The target is a DUF4032 domain-containing protein from unclassified Spirochaetota.

Target sequence: MDFFGATMKCFNLKDEIDAVIKEILDYKWLESEKAGHDIGMSRAAREWINSYYDEWFHYNCERFLDENHSKRSHSV

Starting minibinder: EETIMDKFKKFLRKAKNKESAGEALIEFLRDLLDYLDENPAFKYLPISLSPIIKGVKKVIKKIEEEEEEEEQ

In silico complex, binder last:
């Protein structure tokens, strides 16, 4: 069980997919600028997934839960 | 015409290769978006991307472990 406190409600899977793709594209753009060349989609996806997805999902999963209002919200 | 199952199988084949695994995931995610747009009844499912992502991480981690073993 990787879900903390989750009731196995429905996820808006489409919104999660959109958000993940956006995060990877943003990462790719930023890291390519630092590198001085395009690092490529494959490298960007691997690096972001390996380094950031679990943390990102932990902080963002509430955005995708159906009607599951903020049990964890301590900021907005 | 490829079904979503055919596209998932293609993803699994590409995901076995470290260099293509990240790109394969993105390609599959875009195909899945198209599928969900065509089938709005599945807009809300009791699953997230976590199992798919975890699978990709395992492939990448396995390849990295093999590279470390060769170093020794």
């Amino acid at each position: 069980m990787d879900f903390f406190g989750a009731t196995m409600k429905c996820f808006n899977l489409k919104d999660e997919i959109d958000a993940v793709i956006k995060e990877i594209l943003d990462y790719k753009w930023l890291e390519s600028e630092k590198a001085g060349h395009d690092i490529g989609m494959s490298r960007a996806a691997r690096e972001w997934i390996n380094s950031y997805y679990d943390e990102w999902f932990h902080y963002n999963c509430e955005r995708f839960l159906d009607e599951n209002h903020s049990k964890r919200s301590h900021s907005v | 015409e490829e079904t979503i199952m055919d596209k998932f199988k293609k993803f699994l084949r590409k995901a076995k290769n470290k260099e293509s695994a990240g790109e394969a995931l993105i390609e599959f995610l875009r195909d899945l978006l198209d599928y969900l747009d065509e089938n709005p009844a599945f807009k809300y499912l009791p699953i997230s991307l976590s199992p798919i992502i975890k699978g990709v991480k395992k492939v990448i981690k396995k390849i990295e472990e093999e590279e470390e073993e060769e170093e020794q």

All structures and outcomes here are computed rather than measured, with each effect drawn from comparing predicted interfaces.

Q: Do the binder replacements E23I and I26F give the target a stronger predicted partner than the starting design?

A: Yes, a far stronger one, which becomes the running best. Binder Glu23 only grazes target Ser42, whereas Ile23 rests against Met41 and Ser42. Binder Phe26 keeps the old contact with target Met41 and adds Ile21, Ile24 and Leu25. Covering this hydrophobic patch probably explains the pair's gain.

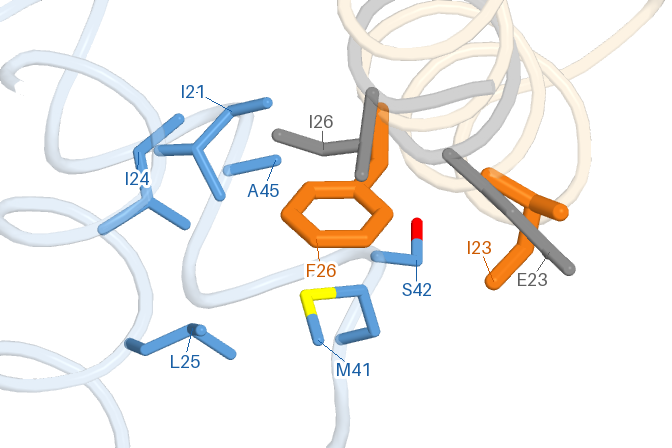
I26F and E23I near target Ile21, Ile24, Leu25, Met41 and Ser42, with old side chains gray, new ones orange and target residues blue. The close-ups each come from a single predicted structure, whose polar contacts are dashed; the text goes by what most predictions agree on, which may be fewer bonds.

Q: How does predicted affinity change with L25R and L36F?

A: It falls sharply, and the binder can no longer be placed reliably. In the running best, Leu25 meets target Ala45 and Ile49, while Leu36 meets target Leu13 and Lys14. Charge at the first site or bulk at the second may spoil the fit.

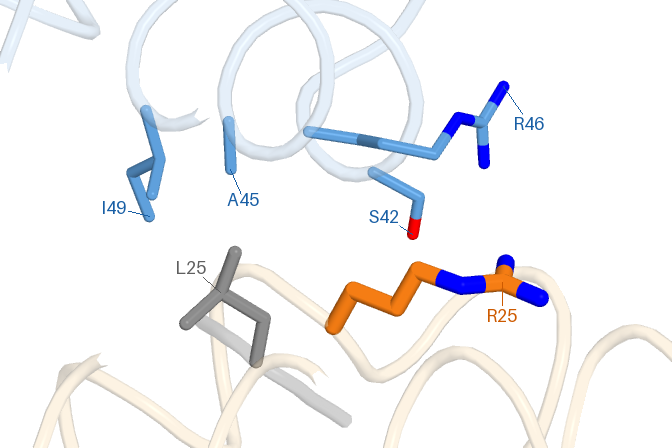
L25R beside target Ala45 and Ile49.

Q: Where does the variant with I23H, F26Y and L49N rank against the running best in predicted binding?

A: Far below it, with no dependable bound arrangement. All three replacements add polarity at hydrophobic contacts, including binder Leu49's seat on target Leu13, Ile17 and Val20. Burying polar groups there is probably costly.

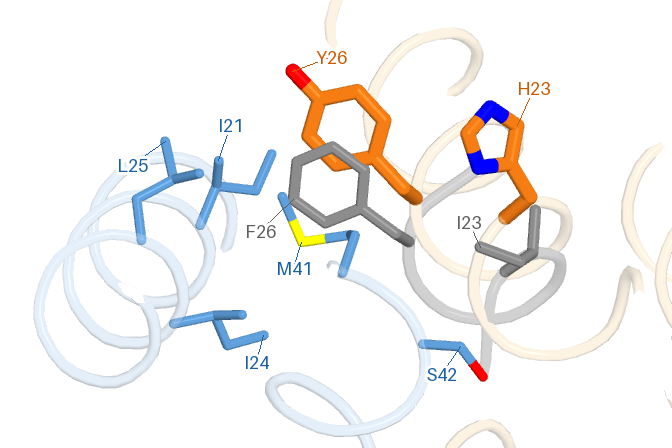
F26Y and I23H near target Ile21, Met41 and Ser42.

Q: Do K18Y, R30L and L32Q do anything to modelled binding?

A: Yes, they weaken it greatly. All three positions keep their partners, so the contacts don't explain the drop. One possibility is that polar Gln32 suits target Ile17 less well than leucine does.

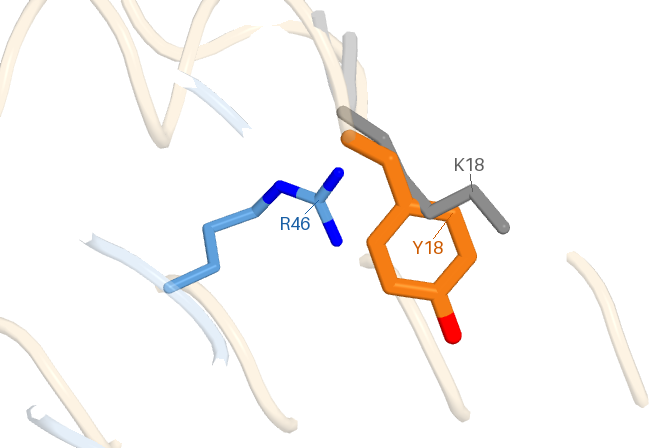
K18Y beside target Arg46.

Q: Are R30L, S48A and I53K expected to make a stronger partner than the running best?

A: No, a much weaker one, whose placement is uncertain. In the running best, Arg30 touches target Ile21, Ser48 meets target Phe11 and Phe57, and Ile53 lies against target Ile49 and Tyr53. A charged lysine may suit that last, largely nonpolar surface poorly.

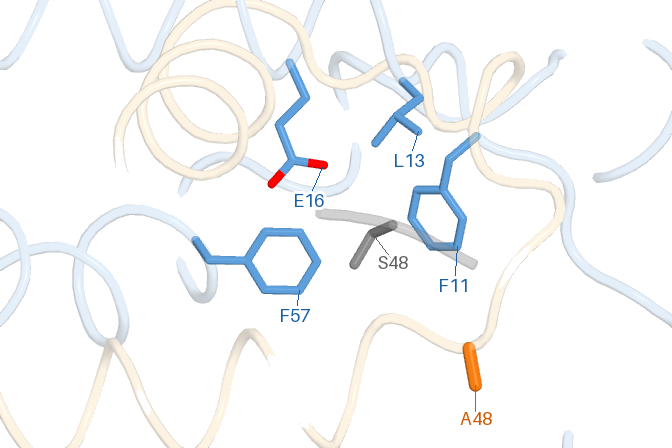
S48A, laid onto the earlier design's pose, near target Phe11 and Phe57.

Q: What happens to predicted affinity with L33R and K43Q?

A: It rises, and both replacements are carried forward. Binder Arg33 keeps leucine's contacts with target Lys14, Ile17 and Ile21, plausibly through its long hydrocarbon stem, but drops Asp18. Binder Gln43 retains a backbone hydrogen bond to target Leu13 and trades contact with Asn12 for Lys14. Removing a positive charge near that lysine may help.

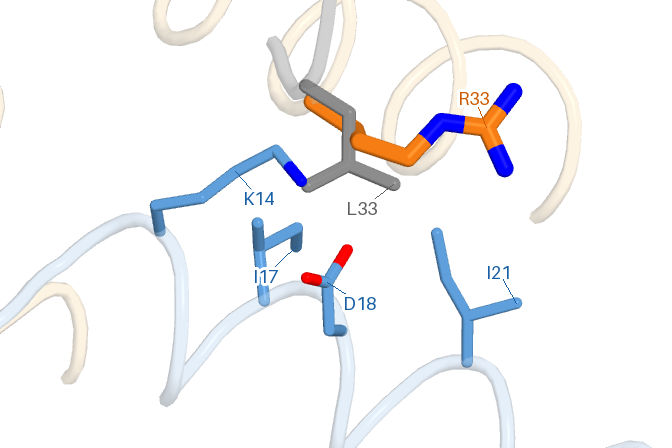
L33R among target Lys14, Ile17, Asp18 and Ile21.

Q: How does the Y44P and K57R variant rank in modelled binding?

A: Below the running best. In the binder's loop, Tyr44 hydrogen-bonds to target Asn12 and leans on Asp66 and His69. Proline gains target Cys10 but loses Asn12, and neighbouring binder Gln43 loses its backbone bond. Binder Arg57 preserves the salt bridge to target Asp54, making the loop the likelier cause.

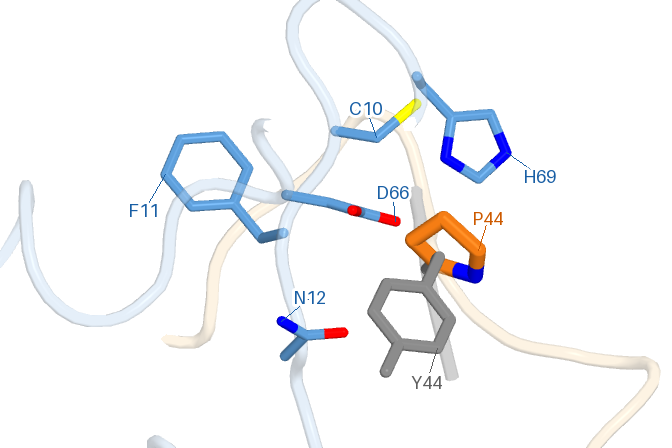
Y44P near target Cys10, Asn12, Asp66 and His69.

Q: Is binding predicted to respond at all to F26I and Y44I?

A: Yes, it weakens. Binder Ile26 picks up target Ala45 but gives up Ile21 and Leu25, while binder Ile44 keeps only target Asp66. Both aromatic rings seem to offer reach that isoleucine lacks.

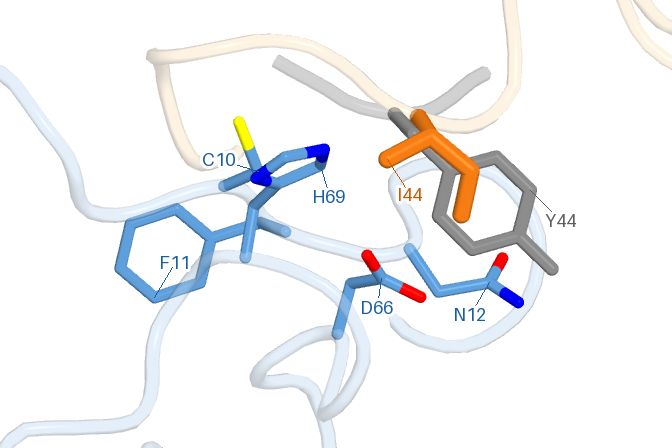
Y44I near target Asn12, Asp66 and His69.

Q: Does the target get a stronger predicted partner from K18T, K57R and I60L?

A: No, a weaker one. Binder Thr18 keeps the backbone hydrogen bonds to target Ser42 and Arg46, Arg57 still pairs with target Asp54, and Leu60 still touches target Arg46. Contacts with target Asn50 disappear, but no clear cause stands out.

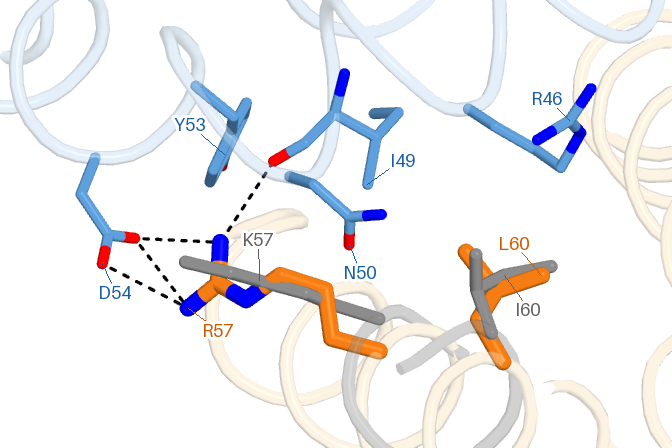
K57R and I60L near target Arg46, Asn50 and Asp54.

Q: What change in predicted affinity follows from K18L and Y44N?

A: It falls. Binder Leu18 preserves the backbone bonds, but Asn44 only brushes the target and loses tyrosine's hydrogen bond to target Asn12. Asparagine is polar, yet may be too short to span this site.

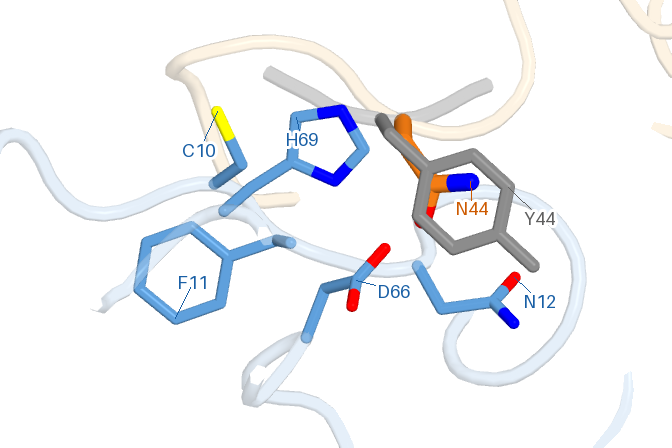
Y44N near target Phe11, Asn12 and His69.

Q: Where do Y44Q and L49F place the design in computed binding?

A: Below the running best. Binder Gln44 makes only glancing contacts where tyrosine sits firmly. Binder Phe49 still meets target Leu13 and Ile17 and keeps its backbone bond to Glu16, but no longer nestles against that glutamate. Either loss could matter.

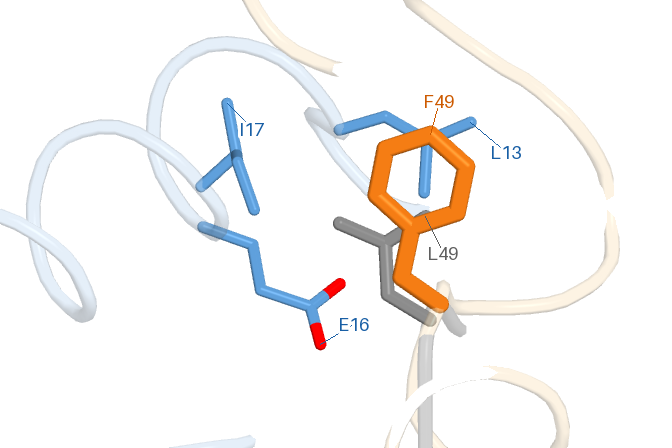
L49F beside target Leu13, Glu16 and Ile17.

Q: Do L25I, F26M and L49R make any difference to predicted binding?

A: Yes, they weaken it. Binder Ile25 retains leucine's partners, but Met26 loses target Ile21 and Leu25, and Arg49 finds no lasting contact. Its charge probably fits poorly against target Leu13 and Ile17, even with Glu16 nearby.

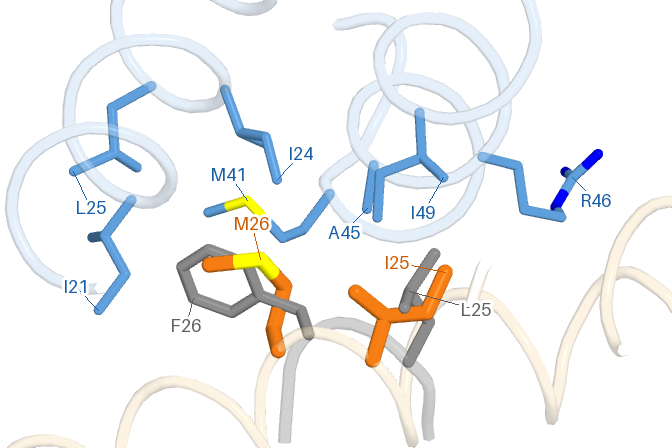
F26M and L25I near target Ile24, Met41, Ala45 and Ile49.

Q: Should we expect a stronger partner from K18Q and L45M?

A: No, the prediction is a weaker one. Binder Gln18 adds a hydrogen bond to target Arg46, and Met45 keeps leucine's contacts with target Phe11 and Leu13. These local contacts don't explain the decline, though some packing on target Asn50 is lost elsewhere.

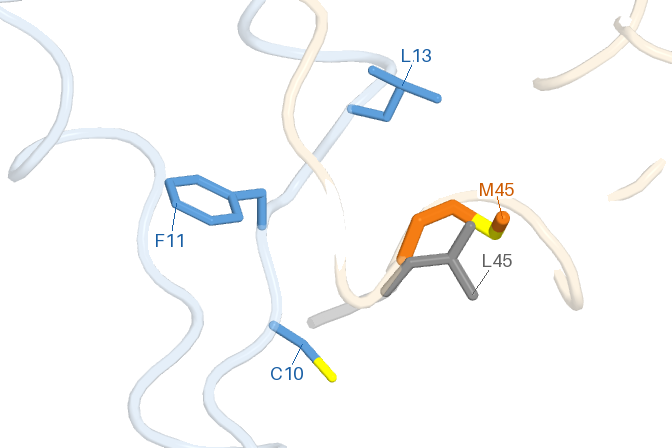
L45M beside target Cys10, Phe11 and Leu13.

Q: How does predicted affinity respond to L25F, S50D and I53R?

A: It drops. Binder Phe25 adds target Ile24 and Arg53 gains a salt bridge to target Asp54, but Asp50 largely loses serine's contacts with target Tyr53 and Phe57. Charges beside these aromatic rings may cost more than the new contacts return.

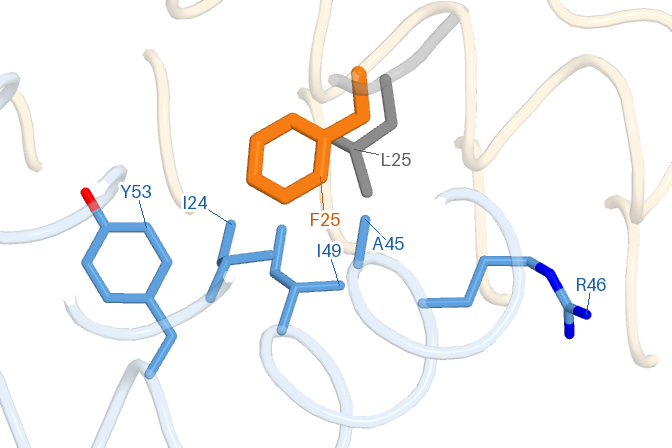
L25F among target Ile24, Ala45 and Ile49.

Q: How should the L29F and L45Y variant be ranked in predicted binding?

A: About level with the running best, which stays unchanged. Binder Phe29 extends beyond target Ile17 and Ile21 to Val20, Ile24 and Ile49, while binder Tyr45 keeps leucine's contacts. There seems to be room for both rings, but this step brings no clear gain.

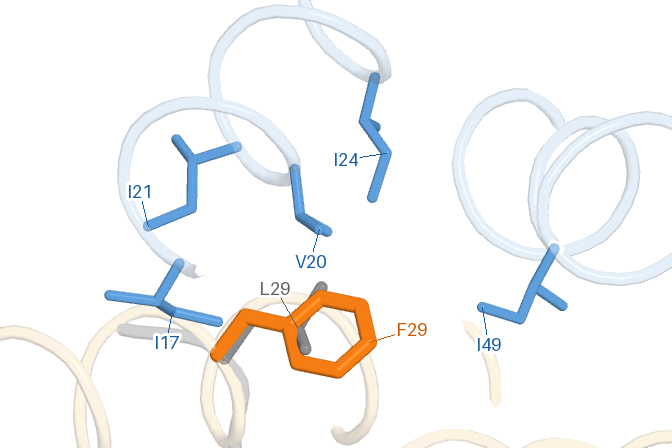
L29F among target Ile17, Val20, Ile21, Ile24 and Ile49.

Q: Do R30E, D37E and K57R affect modelled binding at all?

A: Yes, they strengthen it, and all three are kept. Binder Glu30, like the arginine before it, only skims target Ile21, while Glu37 and Arg57 preserve salt bridges to target Lys14 and Asp54 respectively. Binder Leu32 regains target Ile17, but it does so in losing variants too. The contacts leave the gain unexplained, though better salt-bridge geometry is possible.

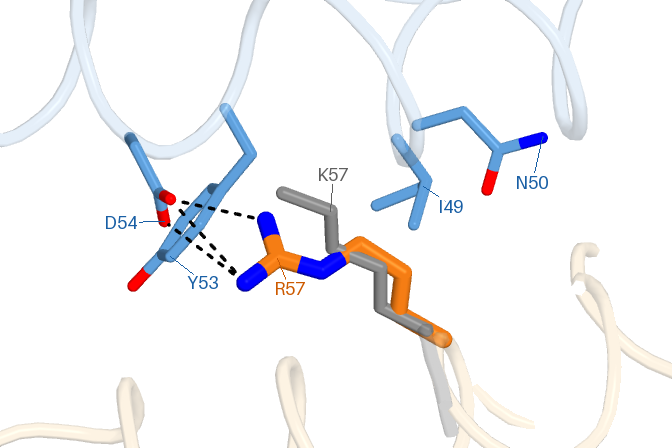
K57R near target Ile49, Asn50 and Asp54.

The overall best design carries E23I, I26F, R30E, L33R, D37E, K43Q and K57R. It ranks far above the start in predicted binding, with a confidently modelled interface.

Final sequence: EETIMDKFKKFLRKAKNKESAGIALFEFLEDLRDYLEENPAFQYLPISLSPIIKGVRKVIKKIEEEEEEEEQ

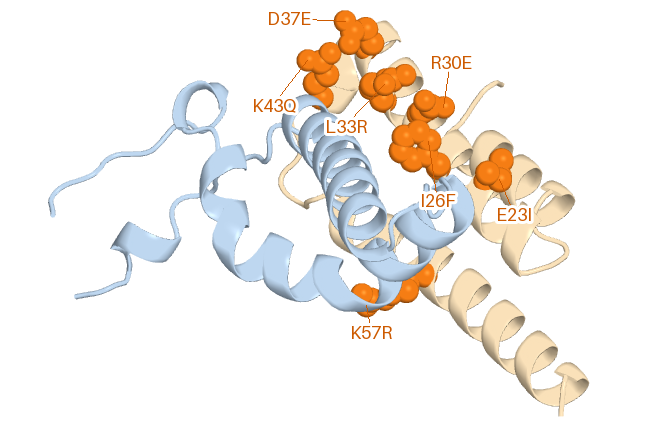
The final complex, with the target pale blue, the binder pale orange and side chains that differ from the start as orange spheres.

The predictions favor a hydrophobic face on the binder's second helix: Ile23, Leu25, Phe26, Leu29, Leu32 and Leu36, with the ring of Phe26 spanning target Ile21, Ile24, Leu25 and Met41. In the binder's loop they favor Tyr44, which reaches target Asn12, Asp66 and His69, flanked by backbone bonds to target Phe11 and Leu13. On the third helix they favor nonpolar Leu49 and Ile53. Around this core, binder Glu37 and Arg57 complement target Lys14 and Asp54, with long-stemmed Arg33 and neutral Gln43 also meeting that lysine.

They disfavor designs that put polar or charged side chains at binder positions 25, 32, 49 or 53, or remove the rings at 26 and 44, and extra contacts alone promise no gain. Every step combines replacements, so each single-position preference remains an inference.